# Antibody Fv variants against a DUF1653 domain-containing protein

The target, a DUF1653 domain-containing protein from Gammaproteobacteria: MAIKTGFYRHYKGPFYQVLALAHHSETNEELVLYRALYGDFGLWVRPLDMFVSNVEVAGELVPRFSFVSEQAPAELPELPQLPF

The starting Fv: VH: EVQLVESGGGLVQPGGSLRLSCAASGFTFSDFKMNWVRQAPGKGLEWVGEIFKKRWGGTTHYAESVKGRFTISRDDSKNSLYLQMNSLKTEDTAVYYCARLLFRPSPSMSEDENEDPWGQGTTVTVSS VL: DIVMTQTPLSLSVTPGQPASISCKSSQSLIYDDEETSLNWVLQKPGQSPQRLIYEVSNRDSGVPDRFSGSGSGTDFTLKISRVEAEDVGVYYCMQNLYLTTFGQGTKLEIK

Structure prediction before any mutation:
């Protein structure tokens, strides 16, 4: 698997849950299926290349999303059930 | 037209219970997270809690001030939102509003999906 | 909980003059790369609250263009370029990124 499922943190602070890697049926582009762990806890997809990209912060390259854990971070409220 | 209408407010003694209702119309109620917000006399707005759509388990979150005393529920077949208030305190005296408080609204959304309705409010008075 | 701090808490403005309301959040409200969960809600006298501006700067339907929102991260501003009598009421900033919290409110009055 090209990406580890579990809990990630965006470099600006918000948490996300990576659920799966899928392919776009027409273009074969790899898409990361993830859940935002804020707001309405929506499900989204993003190209793998964008998800694993780096960003520059204070002169240093850091991951846009960093793996945190396989289990929900303690800071989060009770997570809604997934619809699947 | 998108609309929310609260009911069930009234006078209750400290330690008592009361159940508020909110009737929704003009949108697909089951698709949305819903909220309760209150306003004590002469004070600002205070979020009370939220309930997620049932497809997401109907998970609820509460403000610390009401946790353990208030319960939010919904009945999607009746397009209705409820607030069960137990162990009421004088500090719970307020006008109670139901509201959608849409997350991630966008100009590209349809009008009824981007609209963010509040009800007219129902008054709860907790007094000896 | 995210604390939302508004200043001033009260404004008295001569019609036709500008008004400015500041809102500061205790945490960044940025989600995704560039989106920001900061909204302004207006409660006119005797009425229910209603959304005025969403996602920092988007005016709701029917909101005059004399209202503008700006800011980023933790610091936000609502401006009214020329205050009119119909603008009286209490203005709240609100975030719903991490649960929901409101600022204290800013009461706008006509002098």
């Amino acid at each position: 698997m090209a990406i580890k499922t579990g809990f990630y943190r965006h470099y600006k602070g918000p948490f996300y849950q990576v659920l799966a890697l899928a392919h776009h049926s027409e273009t074969n582009e790899e898409l990361v299926l993830y859940r935002a762990l804020y707001g309405d806890f929506g499900l989204w997809v993003r190209p793998l290349d964008m998800f694993v990209s780096n960003v520059e912060v204070a002169g240093e390259l850091v991951p846009r999303f960093s793996f945190v854990s396989e289990q929900a971070p303690a800071e989060l409220p009770e997570l809604p059930q997934l619809p699947f | 037209e998108v609309q929310l209408v609260e009911s069930g407010g009234g006078l209750v003694q400290p330690g008592g219970s009361l159940r508020l209702s909110c009737a929704a119309s003009g949108f697909t109620f089951s698709d949305f997270k819903m909220n309760w917000v209150r306003q004590a006399p002469g004070k600002g707005l205070e979020w009370v809690g939220e309930i997620f759509k049932k497809r997401w388990g109907g998970t609820t979150h509460y403000a610390e001030s009401v946790k353990g005393r208030f319960t939010i529920s919904r009945d999607d077949s009746k397009n209705s939102l409820y607030l069960q208030m137990n162990s009421l305190k004088t500090e719970d005296t307020a006008v109670y509003y139901c509201a959608r408080l849409l997350f991630r609204p966008s100009p590209s959304m349809s009008e009824d999906e981007n609209e963010d309705p509040w009800g007219q409010g129902t008054t709860v008075t907790v007094s000896s | 909980d995210i604390v939302m701090t508004q200043t001033p808490l009260s404004l008295s403005v001569t019609p036709g003059q500008p008004a400015s309301i500041s809102c500061k959040s205790s945490q960044s409200l940025i989600y995704d790369d560039e989106e920001t969960s900061l909204n302004w809600v207006l409660q006119k006298p005797g009425q229910s609250p209603q959304r005025l501006i969403y996602e920092v700067s988007n005016r709701d339907s029917g909101v005059p263009d004399r209202f503008s929102g700006s800011g980023s991260g933790t610091d936000f501003t609502l401006k009214i370029s020329r205050v009119e009598a119909e603008d009286v009421g209490v203005y709240y900033c609100m975030q719903n990124l991490y649960l929901t919290t409101f600022g204290q409110g800013t009461k706008l009055e006509i002098k």

Numbering is sequential along each chain, not by an antibody scheme. Binder residues are marked heavy or light, and unmarked residues belong to the target.

The site had three parts. The loop from Y38 to F41 met both chains, a basic patch (H10, K12, R46, R64) faced CDR-L1, and the proline-rich tail from P77 to P83 lay against CDR-H2. All structures and binding outcomes here were computed predictions, not measurements. Each candidate was built on the best design so far, called the parent sequence, and compared with it.

## 1. Heavy 57 and light 98

This candidate combined G to S at heavy position 57 with Y to R at light position 98. The glycine had grazed Q81, and the tyrosine had rested on Y38. Relative to the parent sequence, the pair made a poorer predicted binder. The serine hydrogen-bonded to the Q81 backbone while heavy W56 lost its own bond there, and the arginine left Y38 for a salt bridge with E75. Either swap could have been responsible.

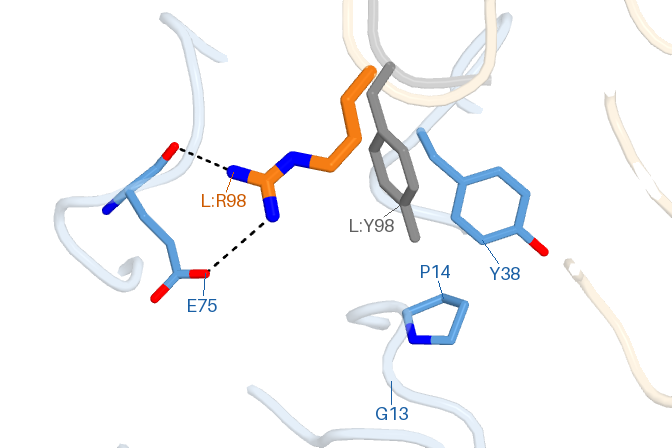
Y to R at light position 98 near G13, P14, Y38 and E75, with the old side chain gray, the new one orange and target residues blue. Only one of the repeated predictions is pictured each time, with dashes for its possible hydrogen bonds; some don't hold up in repeat predictions, and the text doesn't count them.

## 2. Heavy 103

F to W at heavy position 103 enlarged a CDR-H3 ring lying across Y38, G39 and D40. The predicted outcome was a large loss. Tryptophan kept those contacts and added a hydrogen bond to D40, so the contacts did not explain it. Its bulk may have fitted the loop badly.

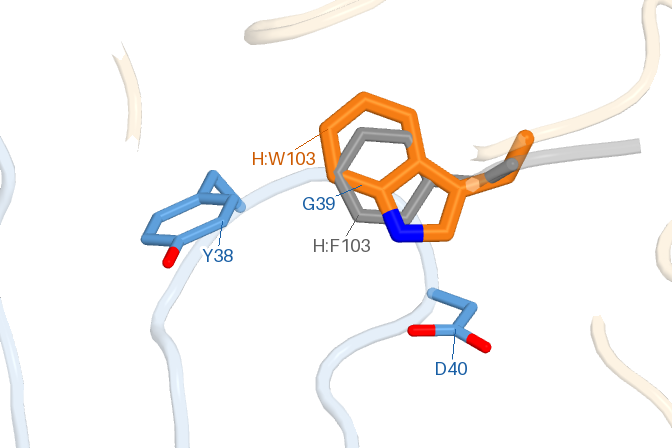
F to W at heavy position 103, with Y38, G39 and D40.

## 3. Heavy 52

F to L at heavy position 52 replaced a CDR-H2 ring touching D40, F41 and P80. With this swap, the Fv was expected to bind about equally well, and the parent stayed. Leucine gave up D40 but still reached F41 and P80, suggesting that nonpolar contact mattered more than aromaticity.

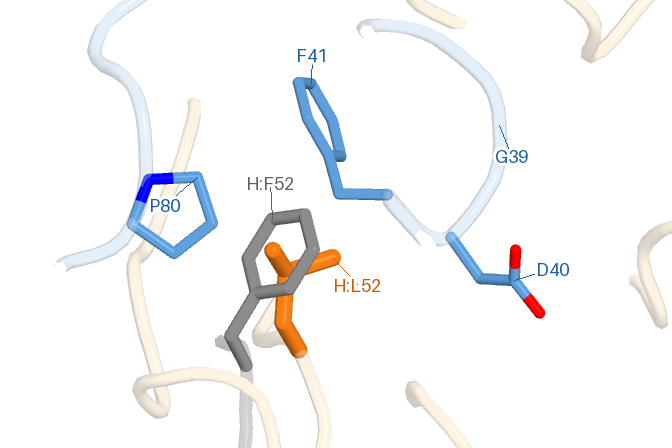
F to L at heavy position 52, with D40, F41 and P80.

## 4. Light 31

Y to W at light position 31 changed a CDR-L1 residue that leaned on Y38. The modelled effect on engagement was a loss. Tryptophan still touched Y38 and made backbone hydrogen bonds with Y16 and Y38, leaving no obvious cause.

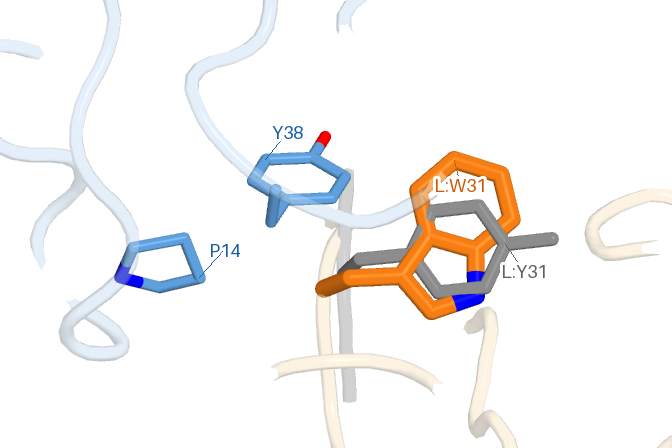
Y to W at light position 31, with P14 and Y38.

## 5. Heavy 55

R to L at heavy position 55 removed a charge from a CDR-H2 residue resting on P83. The prediction flagged it as probably tighter, and it was carried forward. Leucine kept that contact. A proline ring offers a charge nothing to pair with, so a nonpolar neighbour plausibly suited it better.

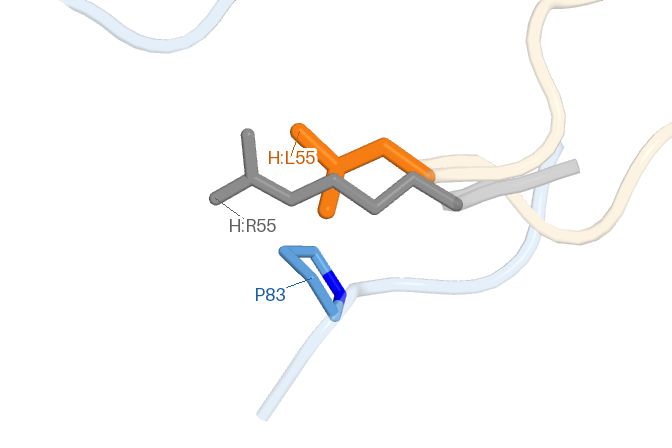
R to L at heavy position 55, with P83.

## 6. Light 31

Y to R at light position 31 replaced a tyrosine that now had backbone bonds with Y16 and Y38 as well as its Y38 packing. Against the parent sequence, this gave a weaker predicted binder. Arginine kept only the packing, and light D33 lost H10, K12 and R64. A positive charge may have unsettled the loop beside the basic patch.

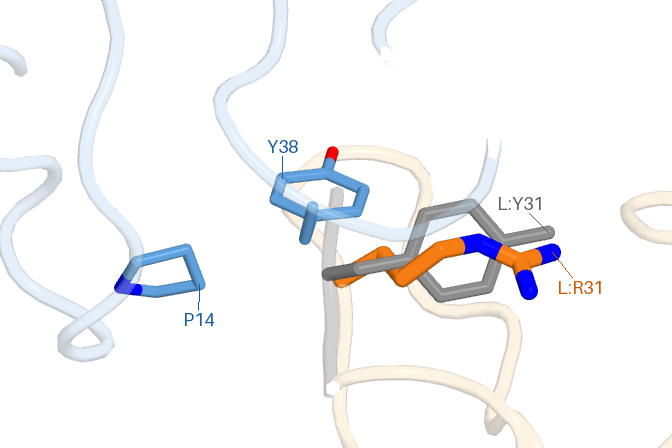
Y to R at light position 31, with P14 and Y38.

## 7. Light 97

L to W at light position 97 enlarged a CDR-L3 residue that touched Y38 and bonded backbone to backbone with G39. The computed result was a loss. Both contacts survived, but light Y98 left Y38, and light D32 and D33 lost their salt bridges with R46. The larger ring probably displaced its neighbours.

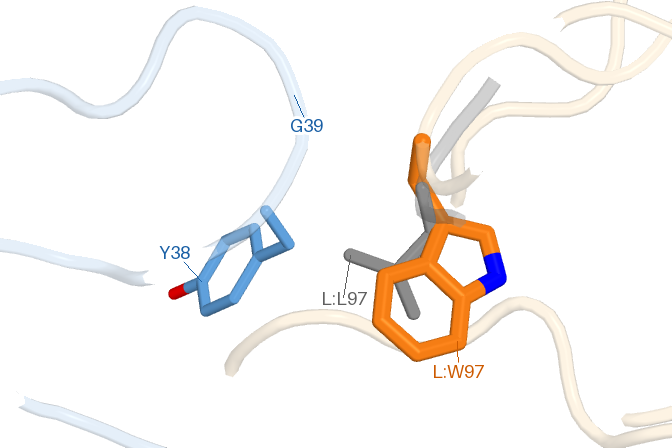
L to W at light position 97, with Y38 and G39.

## 8. Heavy 56

W to L at heavy position 56 trimmed a CDR-H2 residue spanning L43, P80, L82 and P83. With leucine there, the Fv was expected to bind better, and this became the parent sequence. Leucine retained both prolines and the backbone bond with Q81. It touched fewer residues, but perhaps sat more comfortably against the tail.

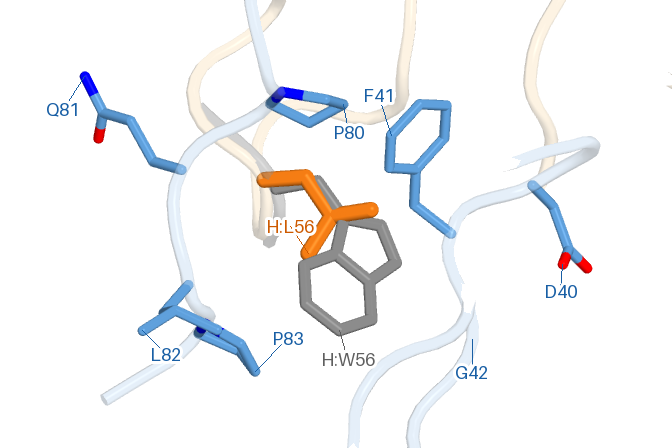
W to L at heavy position 56, with F41 and P80 through P83.

## 9. Heavy 59

T to Y at heavy position 59 replaced a small CDR-H2 side chain against E78 and P80. Predicted engagement fell sharply. Tyrosine added L79 and a hydrogen bond to E78, but heavy L56 lost P80, which suggested crowding.

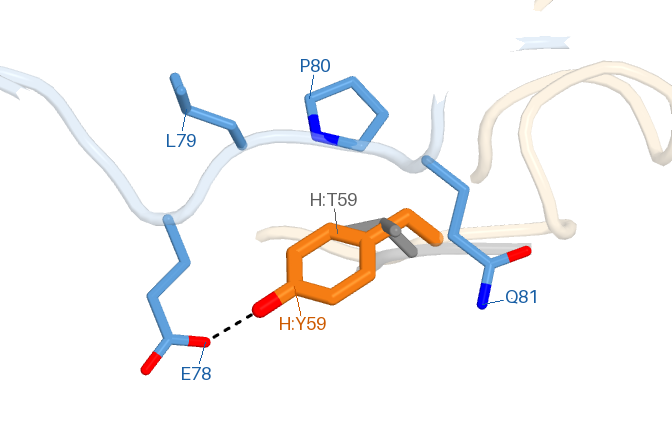
T to Y at heavy position 59, with E78 through Q81.

## 10. Light 34 and 56

This candidate paired E to D at light position 34 with V to A at light position 56. The glutamate had formed a salt bridge with K12, while the CDR-L2 valine had no lasting contact. Predicted binding was probably indistinguishable from the parent's, and neither swap was kept. Aspartate only brushed K12 and alanine stayed clear, so that bridge appeared dispensable.

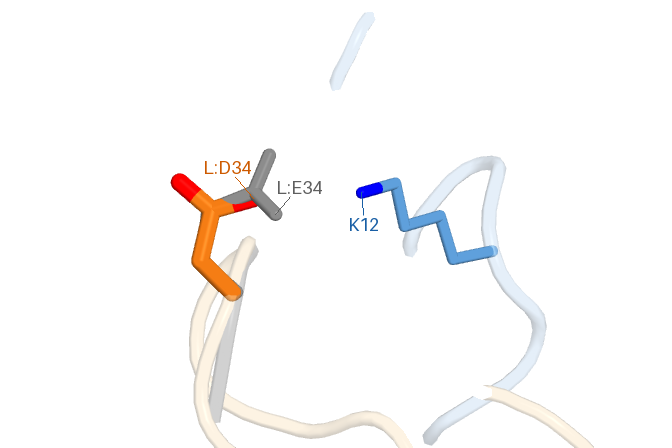
E to D at light position 34, with K12.

## 11. Heavy 103 and light 34

F to Y at heavy position 103 came with E to D at light position 34. The old residues had touched Y38 through D40 and K12, respectively. Relative to the parent sequence, the modelled binder was poorer. Both kept their contacts, though light D32 lost a backbone bond to Y16. Since the aspartate had seemed harmless in candidate 10, the added hydroxyl was the likelier cause, although it was not tested alone.

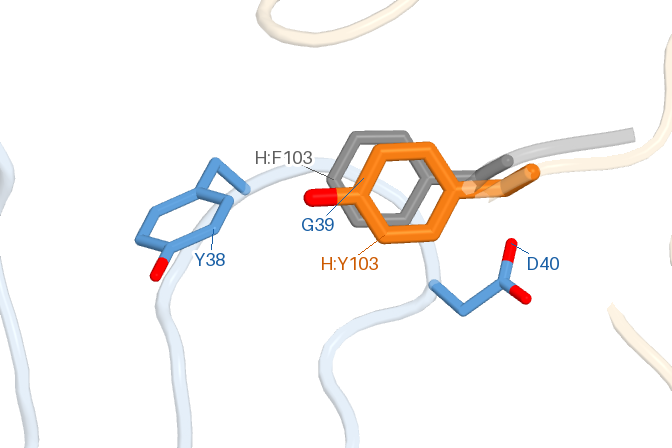
F to Y at heavy position 103, with Y38, G39 and D40.

## 12. Heavy 56

L to S at heavy position 56 shortened the side chain covering P80 and P83. The computed binding outcome was a loss. Serine held the Q81 backbone bond but touched neither proline, so the position apparently needed some nonpolar surface too.

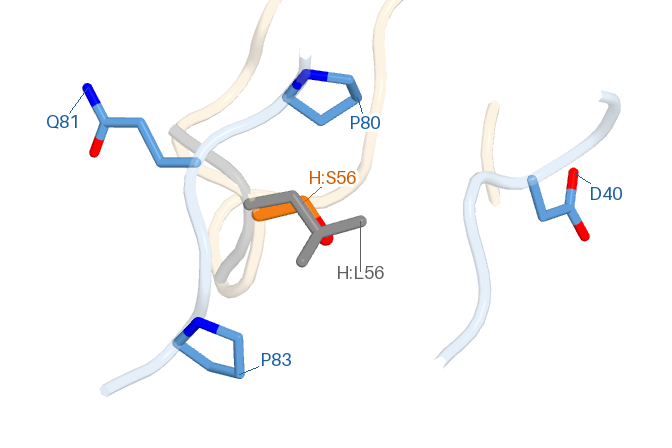
L to S at heavy position 56, with P80, Q81 and P83.

## 13. Heavy 115 and light 30

E to K at heavy position 115 accompanied I to D at light position 30. The CDR-H3 glutamate had no persistent contact, and the isoleucine had lain against K12. With both swaps, the Fv was predicted to bind better, and both were kept.

The lysine stayed off the target, and the aspartate only skimmed K12 and P14. Light Y31 regained backbone bonds with Y16 and Y38, while light D32 moved its backbone bond from Y16 to K12. Extra negative charge near the basic patch may have helped, but neither swap was isolated.

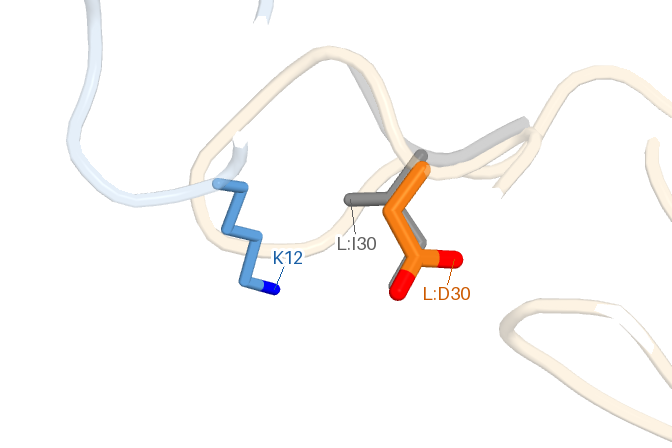
I to D at light position 30, with K12.

## 14. Heavy 56 and light 32

L to Y at heavy position 56 was joined by D to K at light position 32. The leucine had covered P80 and P83, and the aspartate had bonded with K12 and R46. The modelled outcome for engagement was a loss. Tyrosine preserved the tail contacts, whereas lysine lost both partners and settled on W44. Charge reversal was a plausible cause, though the bulkier ring could have contributed.

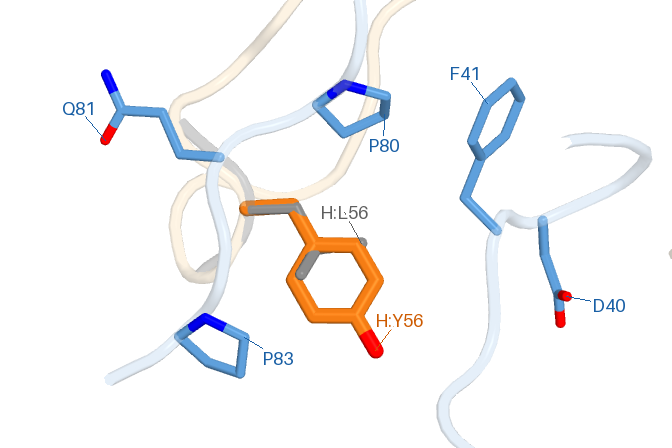
L to Y at heavy position 56, with F41, P80, Q81 and P83.

## 15. Heavy 106

S to N at heavy position 106 altered a CDR-H3 residue with no stable target contact. The prediction put it about level with the parent sequence, which stayed. Asparagine found no partner either.

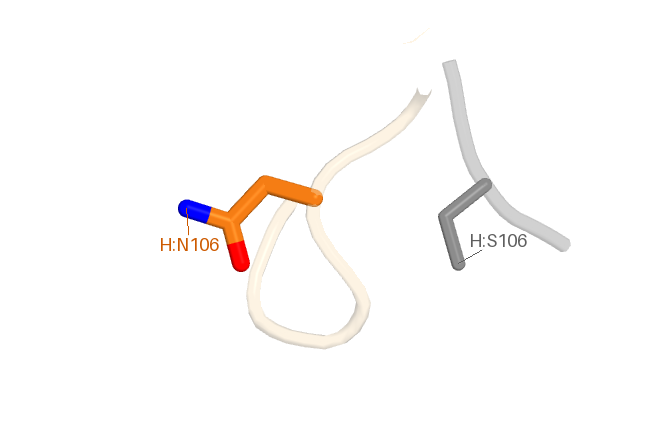
S to N at heavy position 106, with the old binder overlaid on the new pose and no target residue close enough to draw.

## 16. Light 98

Y to F at light position 98 took the hydroxyl off a CDR-L3 ring touching Y38. This made a roughly equivalent predicted binder and was not kept. Phenylalanine touched Y38 and also P14, so the hydroxyl seemed unnecessary.

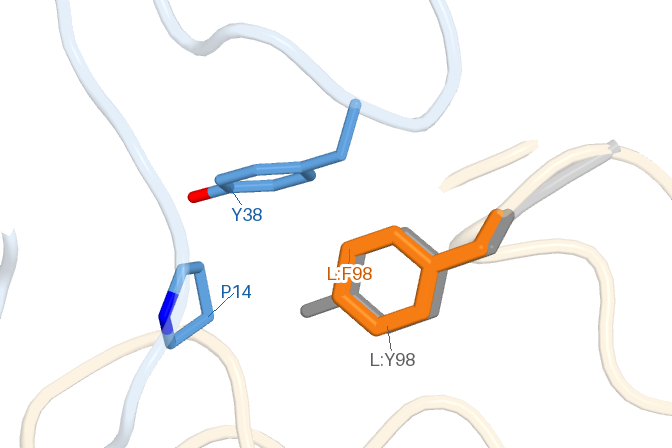
Y to F at light position 98, with P14 and Y38.

## 17. Heavy 103

F to K at heavy position 103 put a flexible, charged chain where the ring had covered Y38 through D40. The predicted result was a loss. Lysine only grazed D40, and heavy R104 came off W44. A nearby acid apparently could not repay the missing packing.

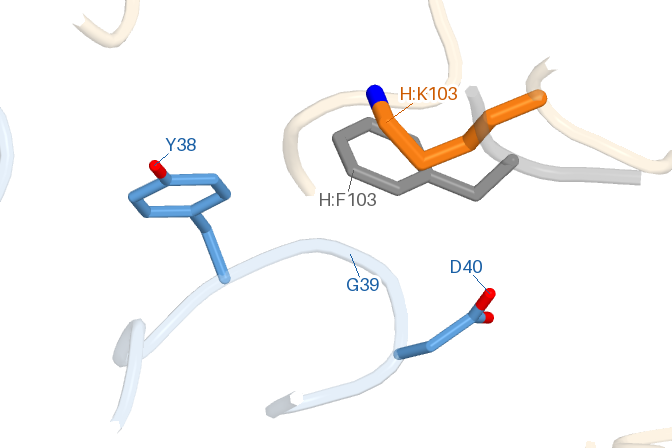
F to K at heavy position 103, with Y38, G39 and D40.

## 18. Heavy 52

F to V at heavy position 52 shrank the residue against D40, F41 and P80. With valine, the Fv was expected to bind worse. It kept F41 and P80, as leucine had, but heavy L55 lost P83, and heavy L56 lost P80 and its Q81 bond. Valine may have been too short to keep CDR-H2 seated.

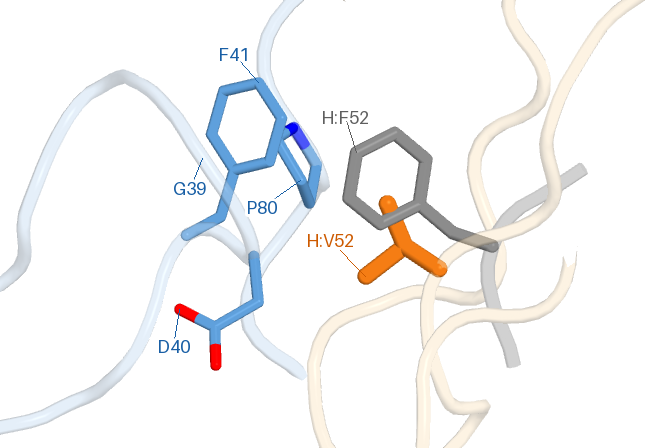
F to V at heavy position 52, with D40, F41 and P80.

## The final design

Candidate 13 was the best overall, carrying heavy L55, L56 and K115 and light D30. Its predicted binding was far better than the start's, and its interface was modelled with confidence.

Its sequence: VH: EVQLVESGGGLVQPGGSLRLSCAASGFTFSDFKMNWVRQAPGKGLEWVGEIFKKLLGGTTHYAESVKGRFTISRDDSKNSLYLQMNSLKTEDTAVYYCARLLFRPSPSMSEDENKDPWGQGTTVTVSS VL: DIVMTQTPLSLSVTPGQPASISCKSSQSLDYDDEETSLNWVLQKPGQSPQRLIYEVSNRDSGVPDRFSGSGSGTDFTLKISRVEAEDVGVYYCMQNLYLTTFGQGTKLEIK

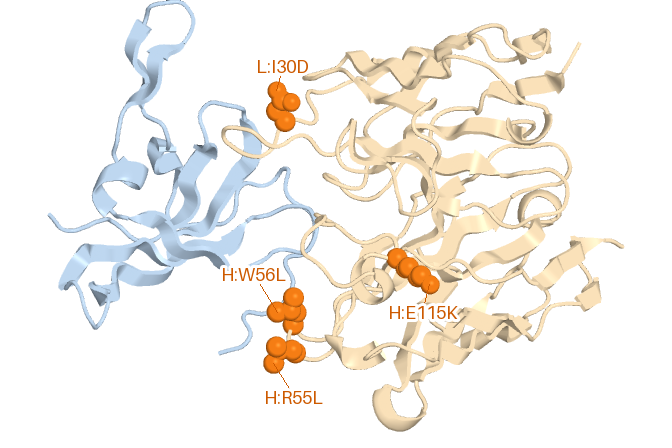
The final complex, with the target pale blue, the binder pale orange and side chains that differ from the start as orange spheres.

## What this target wants

At the central loop, the predictions favored phenylalanine at heavy 103, tyrosine at light 31, leucine at light 97, and tyrosine or phenylalanine at light 98. Along the tail they favored moderate nonpolar side chains: leucine at heavy 55 and 56, and phenylalanine or leucine at heavy 52, beside a compact threonine at heavy 59. Facing the basic patch they favored an acidic CDR-L1, with light D32 and D33 supplying the salt bridges.

The modelled results argued against positive charge at light 31 or 32, against shrinking heavy 52 to valine or heavy 56 to serine, and above all against oversized rings. Tryptophan at heavy 103 and tyrosine at heavy 59 each added a hydrogen bond, yet gave the largest predicted losses.